User: A tryptophan sits on a strand at this site, among small, nonpolar and acidic residues. The target is a DUF2442 domain-containing protein from the Terrabacteria group, possibly a single domain of it, and the binder is a 94-residue minibinder.

Target: MTISTSSDALAHPRAATVTVEASSLRVAVEDGREISVPLAWFDWLAKATDDQRRDFTLIGGGAGIWWEALDDGISVPRLFGLPEDI

Starting binder: GPLRVRVRLKSKRAHILVENEDTGIVYLLPKPIRVEDDDGVSYIATIKNPLRNGTYVVIVEVPDEGRTYNVTVVIVNGVATITAPDDLEVEIVN

Structure prediction before any mutation:
Amino acid sequence: MTISTSSDALAHPRAATVTVEASSLRVAVEDGREISVPLAWFDWLAKATDDQRRDFTLIGGGAGIWWEALDDGISVPRLFGLPEDI
Amino acid sequence: GPLRVRVRLKSKRAHILVENEDTGIVYLLPKPIRVEDDDGVSYIATIKNPLRNGTYVVIVEVPDEGRTYNVTVVIVNGVATITAPDDLEVEIVN
Repeated sequence: MTISTSSDALAHPRAATVTVEASSLRVAVEDGREISVPLAWFDWLAKATDDQRRDFTLIGGGAGIWWEALDDGISVPRLFGLPEDI
Repeated sequence: GPLRVRVRLKSKRAHILVENEDTGIVYLLPKPIRVEDDDGVSYIATIKNPLRNGTYVVIVEVPDEGRTYNVTVVIVNGVATITAPDDLEVEIVN
């Protein structure tokens, strides 16, 4: 039996909740998956103060996490290893 | 080679995302190159490995304006063409 697991939810991870922890960033997406990544992966975020790290917005319907004061952000699909064609 | 799109805005604060129409996946592009001049700000959005054939939508969010611009980029045989709103200055650059 062949099973297709392709779906829009799996192809389009959209952040629902982002939590900044002491050394990691925890991202929960709308389809129920969750990932925790080291802050050190993002030098500009790792250098920031705790207040700056917590001051983010979700953009593109959750496709991006943006830190206005740091003028930088994280692409949510890239956290889940989606294609590097961008 | 990379596909580069230049967008000229008055605002120094904009977010640039790209939707790959084939997959429907929307990506936040890395921090774009910004060049300020007397008349505004040029943002350079780079797609490193563009499709040979297909369509991207470059999504430009400008919080100061409360507006989002959509720029459609159609690629046919590796050649890109743009459809953009009349009030947005956009071009493909090399």

How do they meet?

Expert: The binder's second and third strands lie against the target, with Leu28 beside that tryptophan, Trp66. All structures and binding effects here are computed, and none is tested by experiment. Each trial edits the best binder so far, the baseline.

User: What's the effect of T23Y with I25W on binding?

Expert: Strongly negative, by prediction. Binder Ile25, on the third strand, rests against target Ala11, His12, Pro77 and Leu82, while loop residue Thr23 grazes His12. The variant has no reliable placement. Two aromatic rings may crowd this patch, though their effects can't be separated.

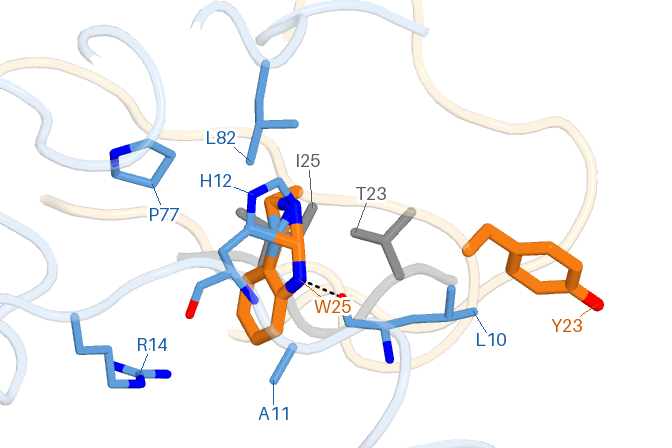
T23Y and I25W near target Ala11, His12, Pro77 and Leu82, with old side chains gray, new ones orange and target residues blue. Dashes in these pictures mark polar contacts in a single prediction; the text counts only contacts that most of the models share.

User: Can R13K be regarded as beneficial?

Expert: No, it is predicted to be very detrimental. Binder Arg13, in a loop, forms a salt bridge with target Glu68. Lysine keeps the charge, yet no convincing complex forms, so arginine's reach and broad hydrogen-bonding tip may matter.

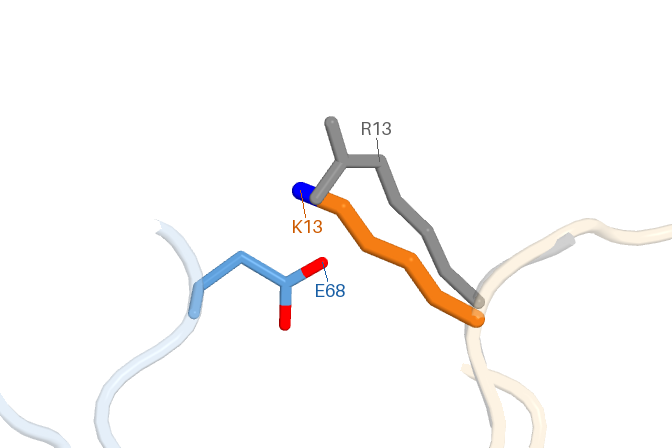
R13K laid onto the earlier design's pose, beside target Glu68.

User: Judge L17F with G24N: does binding drop?

Expert: Yes, predicted binding drops steeply. Binder Leu17, on the second strand, lies against target Gly60, and the backbone of Gly24, on the third, hydrogen-bonds to target His12. Both edits add bulk, a possible reason the variant's position becomes uncertain.

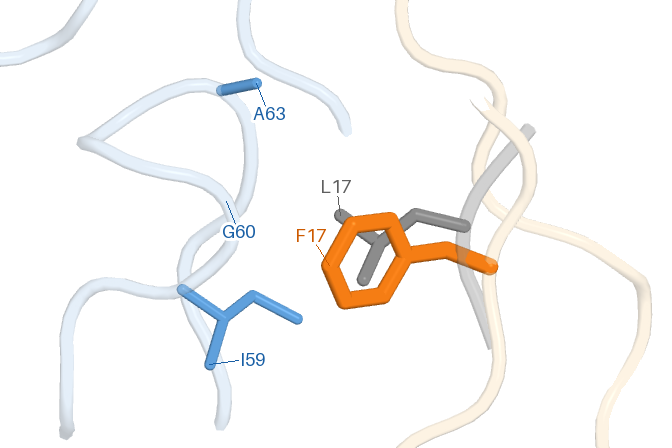
L17F near target Ile59, Gly60 and Ala63.

User: Is K48T worth synthesizing for tighter binding?

Expert: Yes, likely worth it: predicted binding improves. Binder loop residue Lys48 only brushes target Asp85 and Ile86, and threonine makes no lasting contact, so these contacts don't explain the gain. K48T enters the baseline.

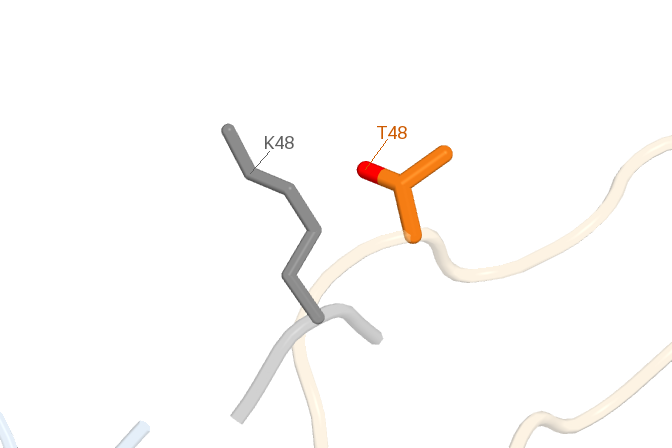
K48T with the old binder laid onto the new pose, and no target residue close enough to draw.

User: Describe the binding consequence of L17I.

Expert: A predicted decline. In this baseline, binder Leu17 contacts target Ile59, Gly60 and Ala63, and isoleucine loses Ala63. Branching nearer the backbone seems to suit this surface less well.

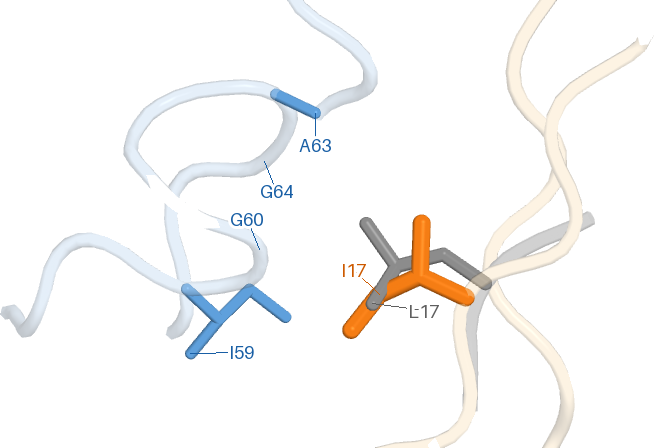
L17I near target Ile59, Gly60, Ala63 and Gly64.

User: What's the effect of L29P, L51S and E61H together?

Expert: Sharply negative in the model. Binder Leu29 and Leu51 skim target Trp66 and Ile86, respectively. Binder Glu61, on the sixth strand, touches target Ile59 and hydrogen-bonds to the Gly60 backbone. The variant docks unreliably. Proline could disrupt the third strand, but any of these edits might contribute.

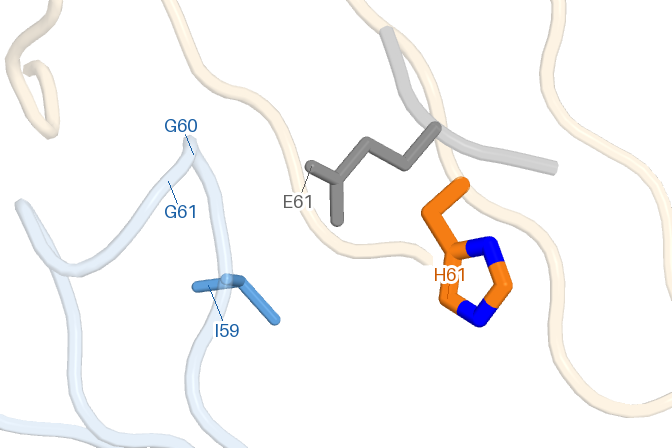
E61H near target Ile59, Gly60 and Gly61.

User: Can S11G with T23S be regarded as beneficial?

Expert: No, the pair is predicted to be highly detrimental. Both sit in binder loops. Position 11 stays off the target, and position 23 keeps a faint contact with target Ala11 while losing one with Leu82. That hardly explains so large a fall.

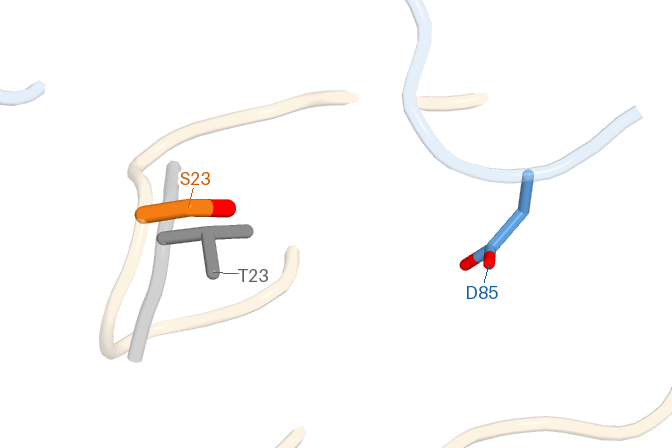
T23S shown with target Asp85.

User: Judge G24N, L28F and P50Y together: does binding drop?

Expert: Yes, the model shows a large drop. Binder Leu28, on the third strand, sits against target Trp66, Gly73 and Ile74. Binder Gly24 lightly meets the patch around target His12, and loop residue Pro50 grazes target Ile86. All three grow, and with no trustworthy complex, the cause stays open.

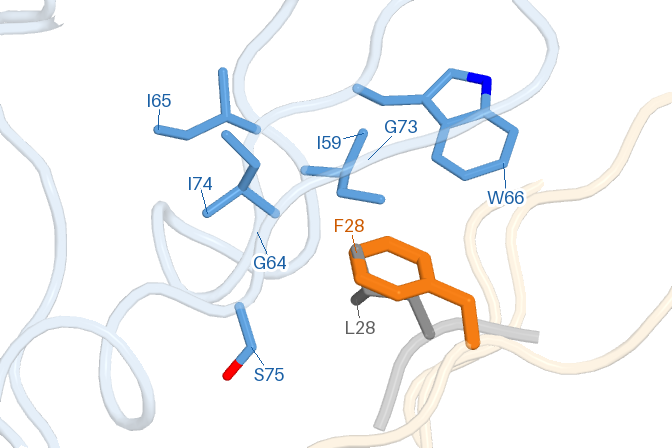
L28F near target Ile59, Trp66, Gly73, Ile74 and Ser75.

User: Is E19L with V26A worth synthesizing?

Expert: No, it is predicted to bind much worse. Binder Glu19, on the second strand, hydrogen-bonds to target His12 and pairs with Arg14, which leucine cannot do. Binder Val26, on the third, covers target Ala63 and Pro77 and makes a backbone hydrogen bond to Ser75. Alanine keeps only glancing contacts, and the binder shifts.

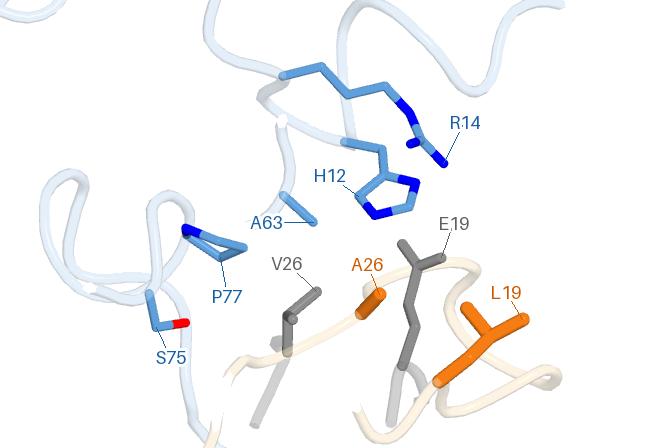
E19L and V26A near target His12, Arg14, Ala63, Ser75 and Pro77.

User: Describe the binding consequence of Y56R with E61P.

Expert: A decline, as modelled. Both lie on the binder's sixth strand, and position 56 is off the target before and after. Pro61 loses glutamate's contacts with target Ile59 and Gly60, and as the binder moves, its Leu17 leaves them too. Losing that hold may be the cost.

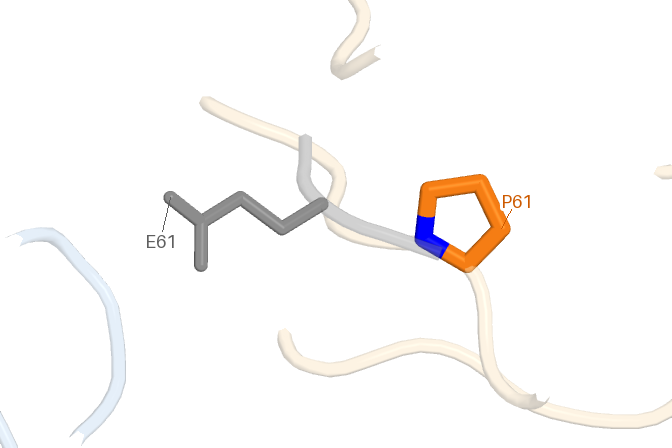
E61P with the old binder laid onto the new pose, and no target residue close enough to draw.

User: What's the effect of I25E?

Expert: Neutral, by prediction. Binder Ile25 now rests on target Pro83 and Glu84, whereas glutamate just grazes Pro77, and binder Asn20 loses its hydrogen bond to target Asp85. These contacts seem dispensable in this arrangement. The baseline keeps isoleucine.

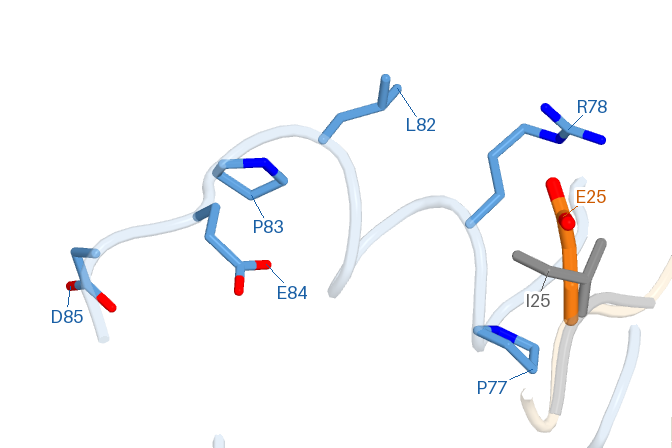
I25E near target Pro77, Leu82, Pro83 and Glu84.

User: Can L29F, R52K and Y56N together be regarded as beneficial?

Expert: No, they are predicted to be severely detrimental. Binder Leu29 only skims target Trp66, while phenylalanine engages Ile59, Trp66, Gly73 and Ile74, but with the binder docked differently. Binder position 52 loses faint contacts with target Asp85 and Ile86, and 56 still has none. More contact at one residue need not make a better interface.

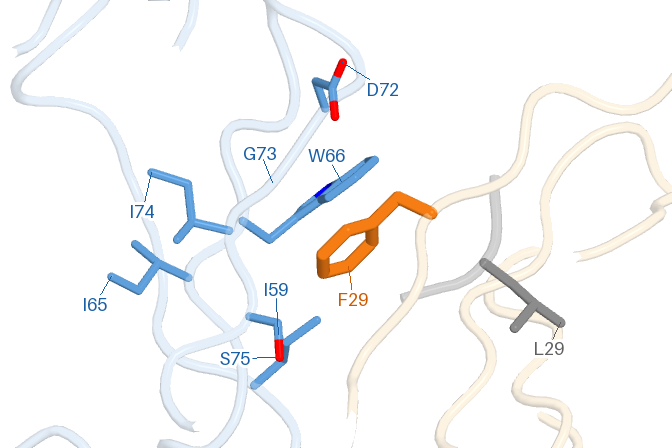
L29F near target Ile59, Trp66, Gly73 and Ile74.

User: Judge L28F with G54R: does binding drop?

Expert: No, predicted binding climbs. The binder shifts, and its Phe28 keeps target Trp66, trades Gly73 and Ile74 for Ile59, Gly64 and Ser75, and makes a backbone hydrogen bond to Ser75. Binder Val18 gains target Ile86, while binder Glu19 loses its salt bridge to target Arg14. Position 54 stays off the target, so the ring fitting this largely nonpolar surface is the likelier cause, though it isn't isolated. The earlier loss with L28F may reflect its companion edits. L28F and G54R both join the baseline.

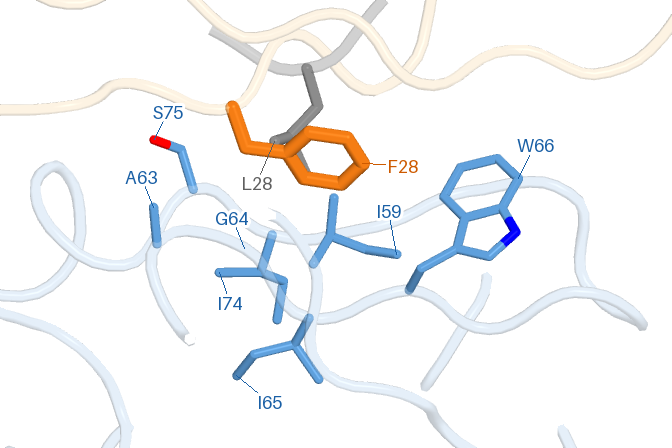
L28F near target Ile59, Gly64, Trp66 and Ser75.

User: Is H15I with T48W worth synthesizing?

Expert: No, it probably binds far worse, going by the model. Binder His15, on the second strand, lies against target Ile59 and Trp66, and isoleucine keeps only Ile59, perhaps for want of a flat ring. Binder Trp48, like threonine, merely brushes target Asp85 and Ile86. Binder Leu17 and Glu61 also lose target Gly60.

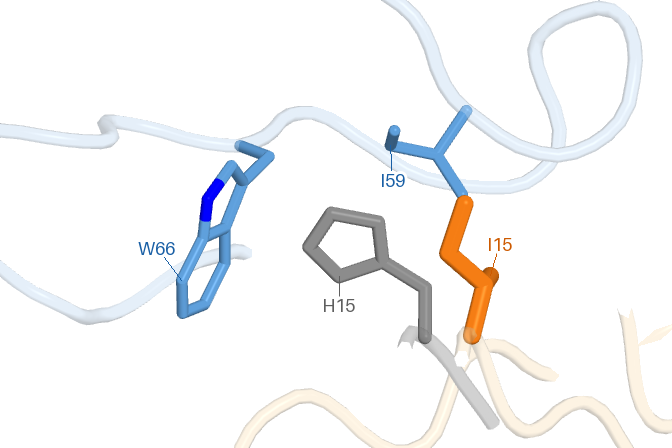
H15I beside target Ile59 and Trp66.

User: Describe the binding consequence of L17M with Y56T.

Expert: A computed decline. Binder Met17 keeps leucine's contacts with target Ile59 and Gly60. In this baseline, binder Tyr56 touches and hydrogen-bonds to target Asp85, and the shorter threonine does neither. Binder Asn49 loses Asp85 too, so a loosened grip there is a plausible cause.

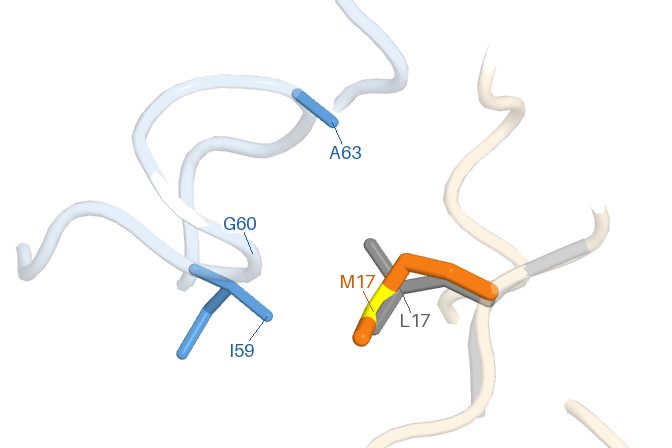
L17M near target Ile59, Gly60 and Ala63.

User: What's the effect of V18I, T48R and V57K together?

Expert: Positive, by prediction. Binder position 18, on the second strand, keeps target Ile86 with a slightly larger side chain. Binder Arg48 settles against Ile86, which threonine only brushed, and position 57 stays clear of the target. Fuller cover of Ile86 may help, though no single edit earns the credit. All three enter the baseline.

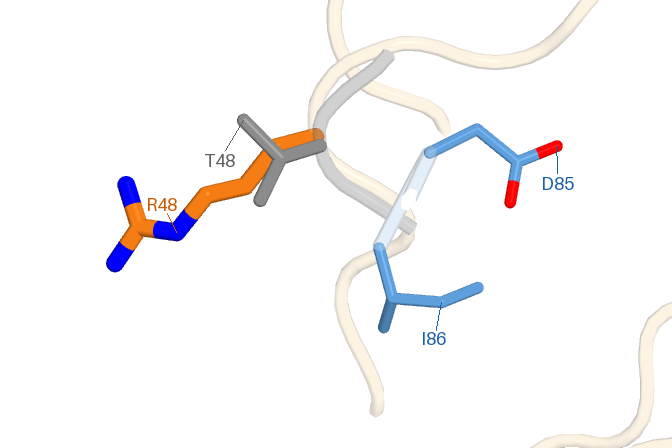
T48R beside target Asp85 and Ile86.

User: Can L17Q, V26F and R48N together be regarded as beneficial?

Expert: No, the model finds them very detrimental. Binder Gln17 trades leucine's nonpolar contact with target Ile59 and Gly60 for glancing ones, and binder Asn48 lets go of target Ile86. Binder Phe26 spreads from target Ala63 to His12, Arg14 and Pro77, but its neighbor Ile25 loses Pro77 and Leu82. The added contacts apparently don't offset the losses.

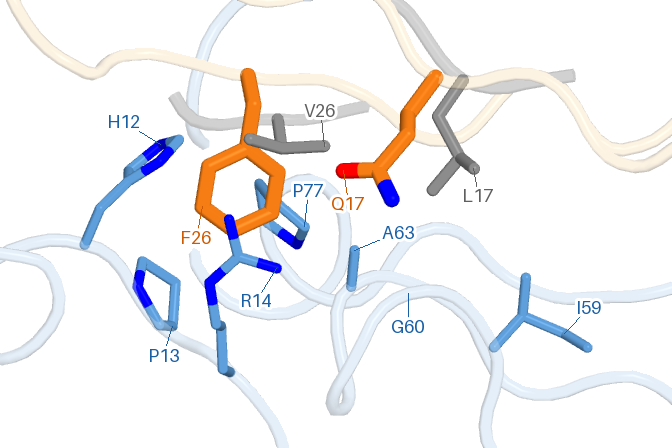
L17Q and V26F near target His12, Arg14, Ile59, Gly60, Ala63 and Pro77.

User: Judge I18V, G24S and V26A together: does binding drop?

Expert: Yes, predicted binding drops. Binder Val18 still meets target Ile86, and binder Ser24 gains contact and a backbone hydrogen bond with target His12. Binder Ala26 only grazes target Ala63, where valine sat firmly. Smaller side chains at 18 and 26 may outweigh the new bond.

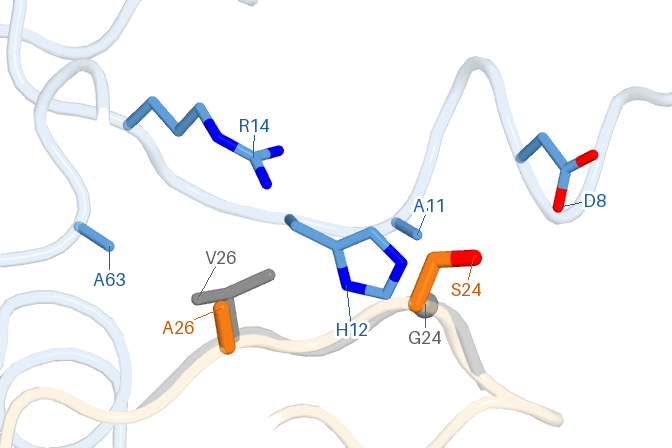
G24S and V26A near target Ala11, His12, Arg14 and Ala63.

User: Which design is best overall?

Expert: The one carrying V18I, L28F, K48R, G54R and V57K. It is predicted to bind far better than the start, with a confidently modelled interface.

Final binder: GPLRVRVRLKSKRAHILIENEDTGIVYFLPKPIRVEDDDGVSYIATIRNPLRNRTYKVIVEVPDEGRTYNVTVVIVNGVATITAPDDLEVEIVN

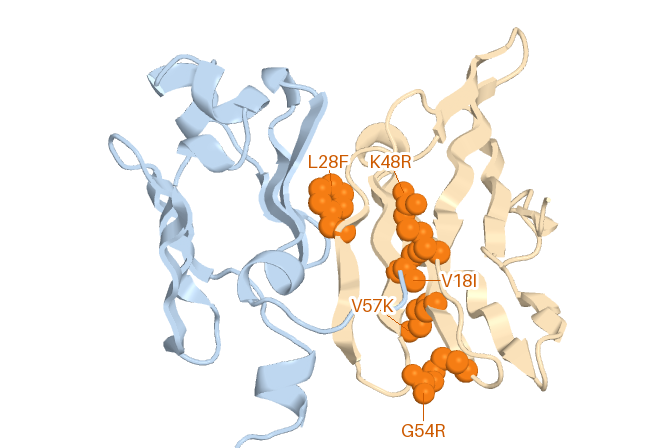
The final complex, with the target pale blue, the binder pale orange and side chains that differ from the start as orange spheres.

User: What does this target want from a binder?

Expert: The predictions favor nonpolar and ring-shaped side chains over target Ile59, Gly60 and Trp66, supplied by binder Phe28, His15 and Leu17. Beside them, a medium nonpolar residue, binder Val26, covers target Ala63, and binder Tyr27 lies along target Pro77 and Ile86.

At the target's tail, they favor binder Ile18 and Arg48 against Ile86, with Asn20, Asn49 and Tyr56 hydrogen-bonding to Asp85. Elsewhere, binder Arg13 and Lys31 pair with the acidic patch of target Glu68 and Asp71, and binder Glu61 bonds to the target's Gly60 backbone. Binder position 25 tolerates glutamate in the one arrangement tried.

The clearest things to avoid are lysine at binder position 13 and isoleucine at 17, each unfavorable alone. With less certainty, since these come only in combinations, the predictions disfavor other replacements at 17, larger residues at 24, alanine or phenylalanine at 26, and replacing His15, Tyr56 or Glu61.